Researcher: The target is transthyretin from Mormyridae: MTRTALSLLAAITVLFCDATPEDYKTCPLMVKVLDAVSGLPASAVKLEAYRHTDNNWSLIQEGATDNTGEVHGLIEEKDFVPGLYKVVFQTKAYWKSKDQEAFHETAEVIFTAHGQGHRHYTLALLLSPYSYSTTAVVTNPQE

The starting binder is a nanobody: QVQLQESGGGLVQPGGSLRLSCAASGTTYDNYYMGWYRQAPGKERELVASIFIEDTITYAESVEGRFTISRDNVKNTLYLQMNSLKPEDTAMYYCRDYTYGSWGQGTQVTVSS

Here is the predicted structure of the unmutated complex.
């Protein structure tokens, strides 16, 4: 009768980083990727999130954007400690899937988290074949 | 929201085969990046295989050549064909969606004489 206990653990995991509008407050690190050529979200963009530890980049999680250009569940609140982070977007592969030549091998966003207290982050990325731009939305989940 | 349900686990003898299935359901069917993980008693959950889109596939070294990941986009189902099973493959096997961070409840695979 131990199968019931595993079901409860899986349900708890779903509650903390769900792709609903209310869960934006519970998802501490999110991305939003837009395609500047099409004017649409950039879907199926593969990415990897890292934390800098001991002079190395340690992989936290891999992900891929959905049809809204978003990834949720990159890191859980309990694991999102202060430190230096990097998110690497596999942008050349994205443009290759669109039959577009692209210049950059990847797009990377490097940032220090929680320097002025615990925060939530959305990394916005606007993609073109020969350029990209990025901005952050930083919110305080306690407010 | 994506809900994942694994099936196909069971008890097999060494050298046997199993095919695991993971049915995905929810408000979208755009599961571009999915994978299989396993967790043996007393060990951390580890990646077994992942698939991005149709053909970008990664396998753990310990299963390469024996396991095959695949997907059926019509049925919205991820598969793991496990051949030449060994006692060290005994674990709870979990399906994961890399967009929403969802996990299934797991299906037990036990390889023993």

Which site are we looking at?

Modeller: Mostly strands and loops: the target's S43, A44 and K46, the stretch from Q61 to E76, and T26 to P28. All structures and outcomes here are predicted by a model, and none is measured. Nanobody numbering is sequential along the chain. The starting design, our first baseline, has no reliable pose.

Researcher: What does Y to R at position 98, in the binder's CDR3, do?

Modeller: The design is less likely to bind, by the model. Neither the aromatic ring nor the positive charge yields a trustworthy pose, so contacts cannot say why.

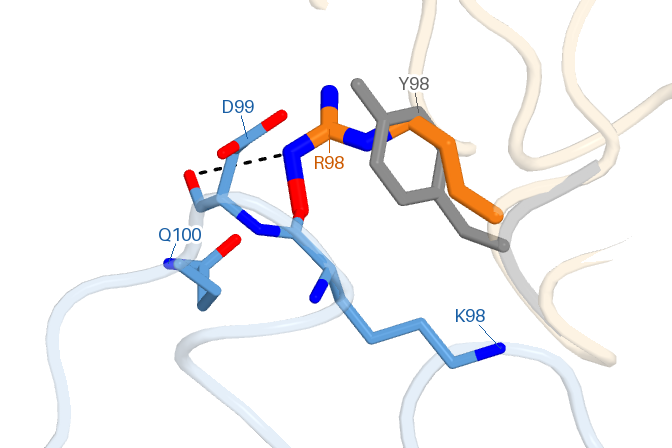
Y to R at position 98 near target K98, D99 and Q100, with the old side chain gray, the new one orange and the target blue. Dashes in these pictures mark polar contacts in a single prediction; the text counts only contacts that most of the models share.

Researcher: And Y to N at position 32 with Y to H at position 33, in CDR1?

Modeller: The modelled interface deteriorates. Two large rings give way to smaller polar groups, but there is no settled pose to compare.

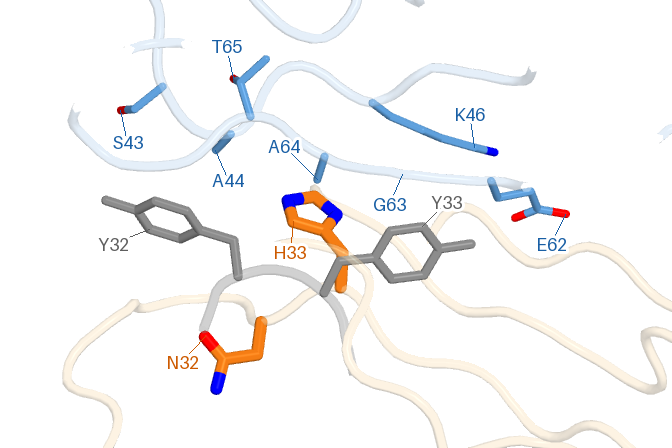
Y to N at position 32 and Y to H at position 33, with target S43, A44, K46 and E62 to T65.

Researcher: What about G to L at position 101, in CDR3?

Modeller: By the model, binding becomes less likely. Leucine adds hydrophobic bulk, and the binder's placement stays uncertain.

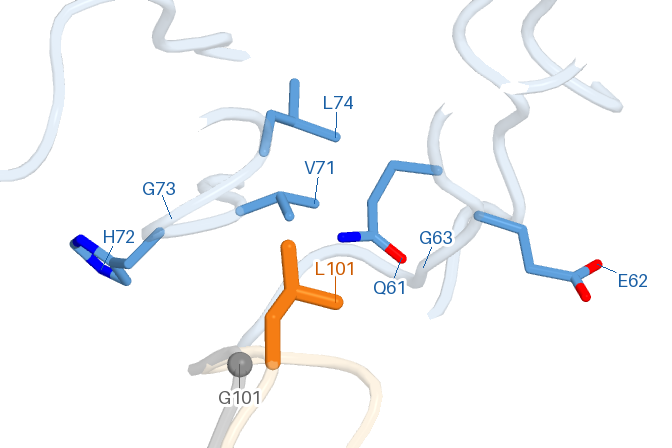
G to L at position 101, with target Q61 to G63 and V71 to L74.

Researcher: And Y to H at position 33 alone?

Modeller: The modelled interface deteriorates here too, again without dependable contacts to explain it. The baseline is still the starting design.

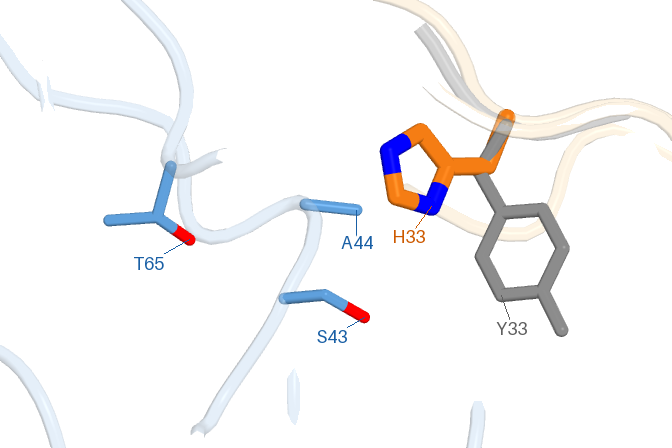
Y to H at position 33, with target S43, A44 and T65.

Researcher: How does T to S at position 99, in CDR3, fare?

Modeller: The design is far more likely to bind, by the model, and becomes the baseline. A clear pose appears. The binder's S99 hydrogen-bonds to the target's A64 backbone, rests against D66 and forms a backbone-to-backbone hydrogen bond with H72. Serine keeps threonine's hydroxyl but lacks its methyl, which may let the loop lie close against the target.

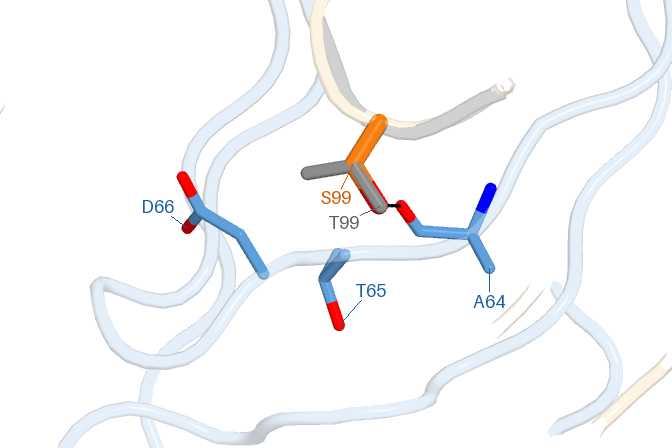
T to S at position 99, with target A64, T65 and D66.

Researcher: What about Y to T at position 32 with F to D at position 52, in CDR2?

Modeller: The modelled interface deteriorates sharply, and the pose is lost. In the baseline, the binder's Y32 covers target S43, A44, D66 and N67, hydrogen-bonding to N67, while its F52 lies against target K46 and A64. Smaller polar residues probably cannot cover that surface, though the two changes cannot be judged separately.

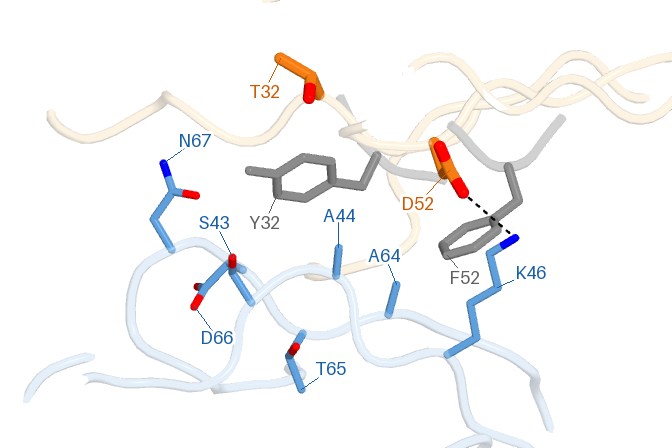
Y to T at position 32 and F to D at position 52, with target S43, A44, K46 and A64 to N67.

Researcher: And Y to L at position 33 with Y to N at position 100, in CDR3?

Modeller: Binding is much less likely, by the model, with no reliable pose left. The binder's Y33 spans target K46 and E62 to A64, hydrogen-bonding to E62, and its Y100 touches and hydrogen-bonds to target D66. Leucine has no hydroxyl and asparagine has less reach, so either could be responsible.

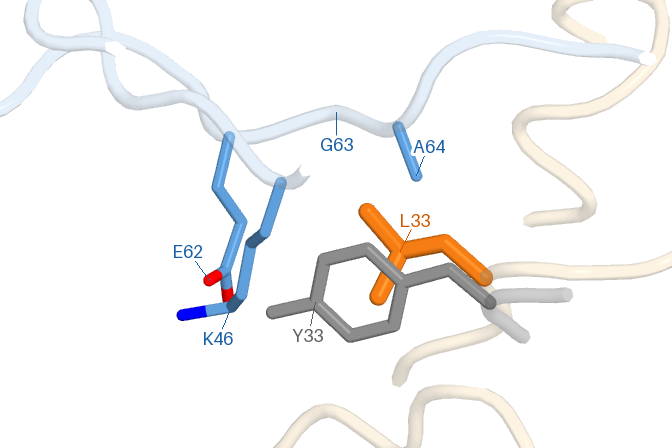
Y to L at position 33, with target K46 and E62 to A64.

Researcher: What comes of D to H at position 30, in CDR1, with G to H at position 101?

Modeller: The modelled interface improves, and both changes enter the baseline. The binder's G101 offers only a backbone hydrogen bond to target H72. Histidine there contacts target Q61 and G73 and hydrogen-bonds to the backbones of E62, H72 and G73. At position 30, contact with target N67 survives without its hydrogen bond. The binder's Y32 also loses N67, and its Y33 packs less against the target. The new contacts at 101 plausibly outweigh these losses, but neither change is isolated.

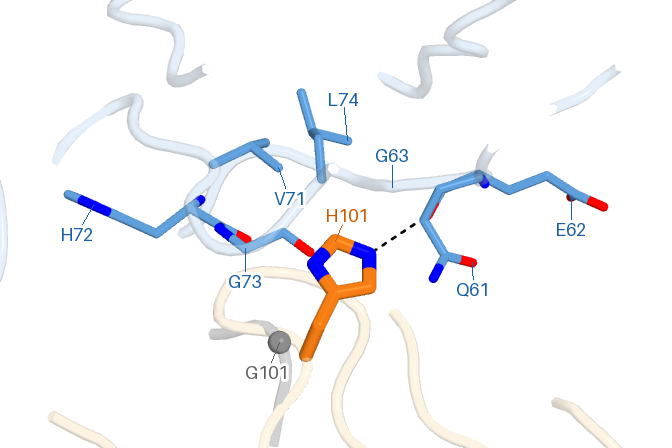
G to H at position 101, with target Q61 to G63 and V71 to L74.

Researcher: And Y to K at position 32 with Y to N at position 33?

Modeller: The modelled interface deteriorates badly, leaving no credible pose. The two tyrosines lie across target S43, A44, D66, K46, G63 and A64, with a hydrogen bond to E62. Flexible lysine and short asparagine seem poor substitutes for flat rings over such small residues.

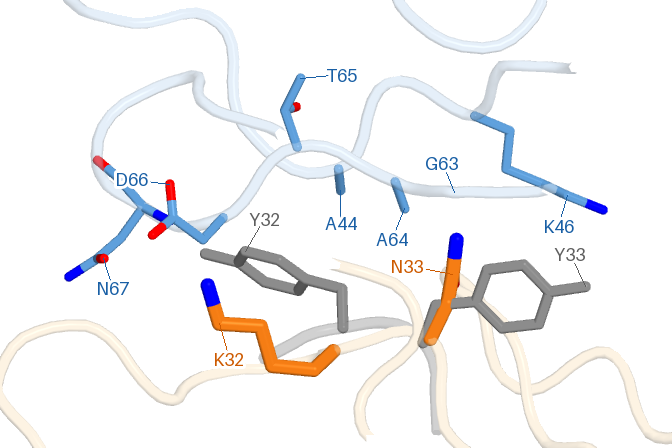
Y to K at position 32 and Y to N at position 33, with target A44, K46 and G63 to N67.

Researcher: What about Y to S at position 33 with S to T at position 99?

Modeller: This design is far less likely to bind, by the model, and its placement becomes uncertain. It drops the ring that reaches target E62 and restores the methyl beside target A64 and H72. Threonine at 99 also goes with the unsettled starting design, so both changes are suspects.

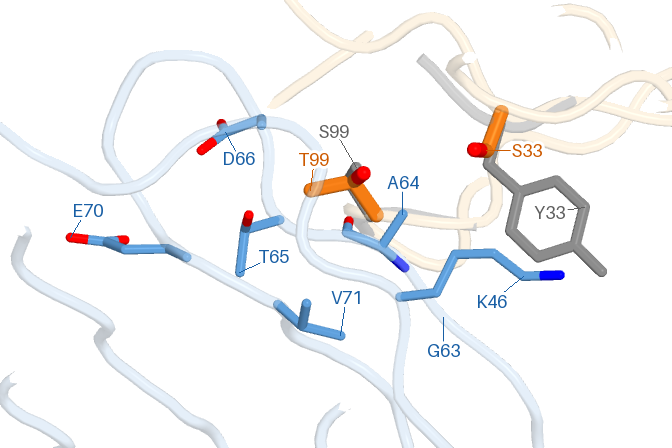
Y to S at position 33 and S to T at position 99, with target K46, G63 to D66, E70 and V71.

Researcher: How does Y to H at position 33 fare alone on this baseline?

Modeller: The modelled interface deteriorates greatly, and this single change is enough to lose the pose. Histidine is aromatic but shorter, so it probably cannot both cover target K46, G63 and A64 and reach E62 as tyrosine does.

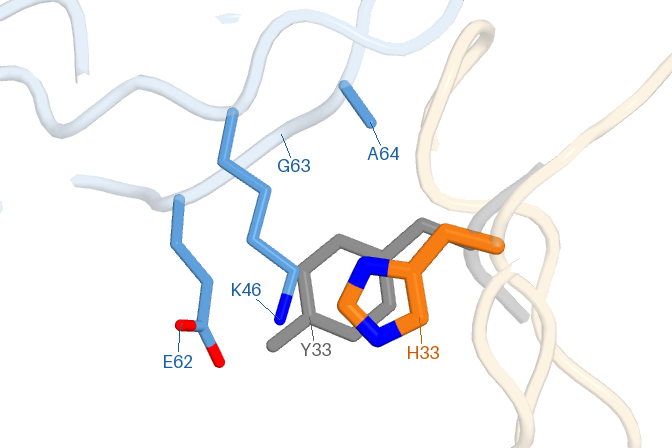
Y to H at position 33, with target K46 and E62 to A64.

Researcher: And Y to H at position 29, in CDR1?

Modeller: The modelled interface is about as good as before, so the baseline stays. Tyrosine only grazes target D66 and N67, whereas histidine sits against D66 and hydrogen-bonds to it. The binder's Y32 regains contact with N67, but its Y100 loses a hydrogen bond to D66. The gains and the loss may cancel.

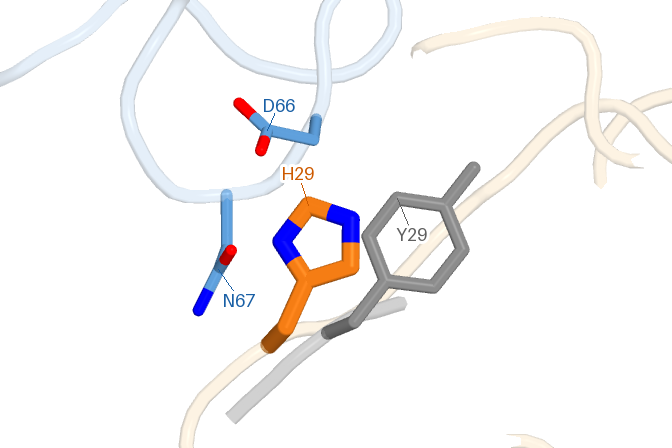
Y to H at position 29, with target D66 and N67.

Researcher: What does Y to P at position 98 do?

Modeller: Binding is more likely, by the model, and proline joins the baseline. Tyrosine contacts target E62 and G63, with a backbone hydrogen bond to A64. With proline the pose shifts: it contacts Q61 and G63, and its backbone bonds to G73 instead. The binder's Y32 regains its contact and hydrogen bond with target N67, and its Y33 packs against E62 again. Meanwhile its S99 loses the bond to A64, and its Y100 the bond to D66 and packing against H72. Proline is rigid and has no backbone NH to donate, which may favor this arrangement.

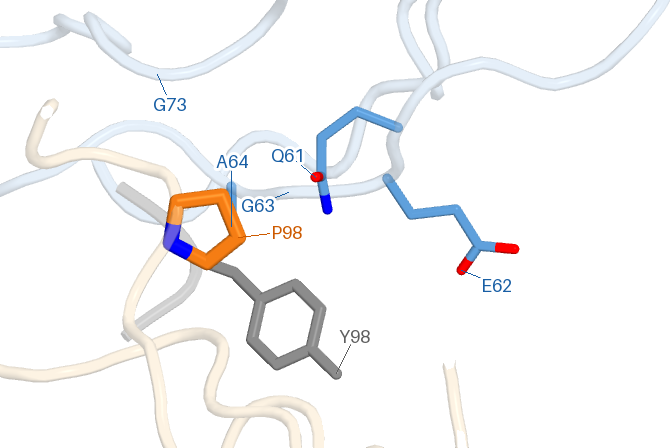
Y to P at position 98, with target Q61 to A64 and G73.

Researcher: And Y to F at position 33 with Y to N at position 100?

Modeller: The modelled interface deteriorates severely, with no dependable pose. Phenylalanine keeps the ring but lacks the hydroxyl for target E62. The binder's Y100 only brushes target H72 and G73 now, which seems to point to position 33, but Y100 could matter for loop shape.

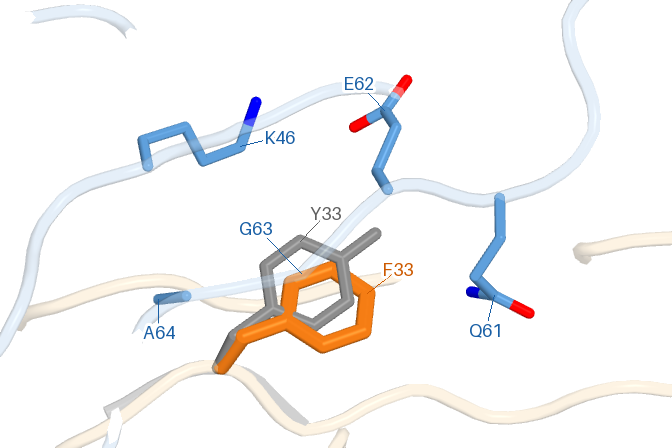
Y to F at position 33, with target K46 and Q61 to A64.

Researcher: What about H to E at position 30 with H to M at position 101?

Modeller: The modelled interface improves, and both are carried forward. Glutamate rests against target N67, as histidine does. In the shifted pose, the binder's H101 hydrogen-bonds to target T26 and touches T26 and C27. Methionine trades the hydrogen bonding for packing against C27, P28, H72 and G73, while the binder's S99 loses contact with target V71. A flexible nonpolar chain may suit this patch, though glutamate could share the credit.

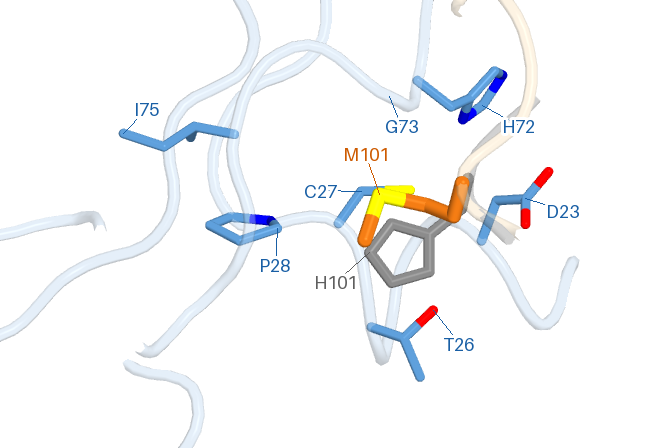
H to M at position 101, with target T26 to P28, H72, G73 and I75.

Researcher: And P to S at position 98?

Modeller: By the model, the design is far less likely to bind. The pose shifts, and position 98 swaps its contacts with target Q61, G63 and G73 for a backbone bond to A64, as tyrosine has there. The binder's S99 and Y100 recover bonds to target A64 and D66. However, its Y37 loses a hydrogen bond to target Q61, its R96 one to the G73 backbone, and its R45 a salt bridge with E76. Proline apparently holds the pose that permits these.

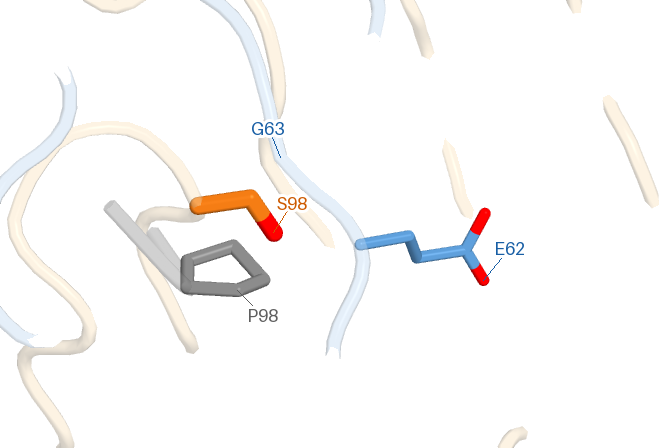
P to S at position 98, with target E62 and G63.

Researcher: What about E to S at position 30 with Y to G at position 100?

Modeller: The modelled interface deteriorates steeply. Serine loses steady contact with target N67. Position 100 hardly touches the target with either residue, and the binder's S99 gains contact with target D66. These small differences don't explain so large a drop, though glycine might loosen CDR3.

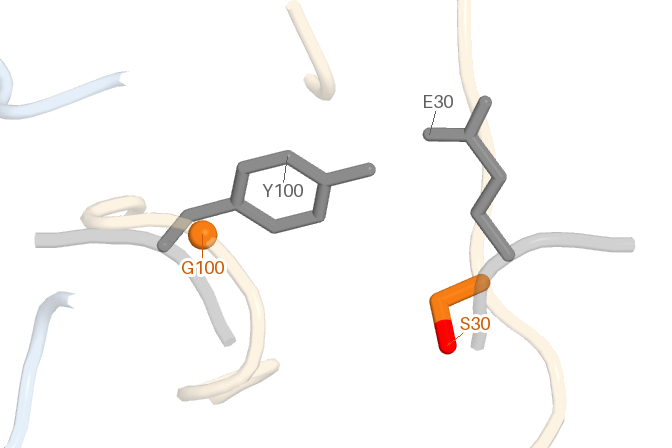
E to S at position 30 and Y to G at position 100.

Researcher: Which design is best overall?

Modeller: The baseline with E30, P98, S99 and M101, which has a confident interface and is far more likely to bind than the start, by the model: QVQLQESGGGLVQPGGSLRLSCAASGTTYENYYMGWYRQAPGKERELVASIFIEDTITYAESVEGRFTISRDNVKNTLYLQMNSLKPEDTAMYYCRDPSYMSWGQGTQVTVSS

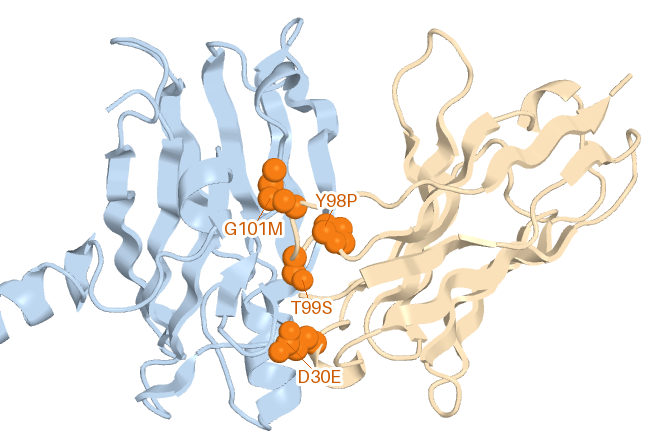
The final complex, with the target pale blue, the binder pale orange and side chains that differ from the start as orange spheres.

Researcher: So what does this target want from a binder?

Modeller: The predictions favor flat aromatic rings over the target's A44, G63 and A64. The binder's Y33 is the clearest case, also hydrogen-bonding to target E62, while Y32 and F52 are supported only by paired changes. In CDR3 they favor proline at 98 and a small serine at 99, whose backbones bond to target G73 and H72. More tentatively, they favor methionine at 101 against target C27 and P28, and a side chain at 30 that reaches N67.

Polar contacts complete the modelled interface: the binder's Y37 and R96 with target Q61, and its R45 and W103 with target E76. The predictions argue against replacing Y33, putting threonine at 99 or serine at 98, and, less certainly, shrinking Y32, F52 or Y100.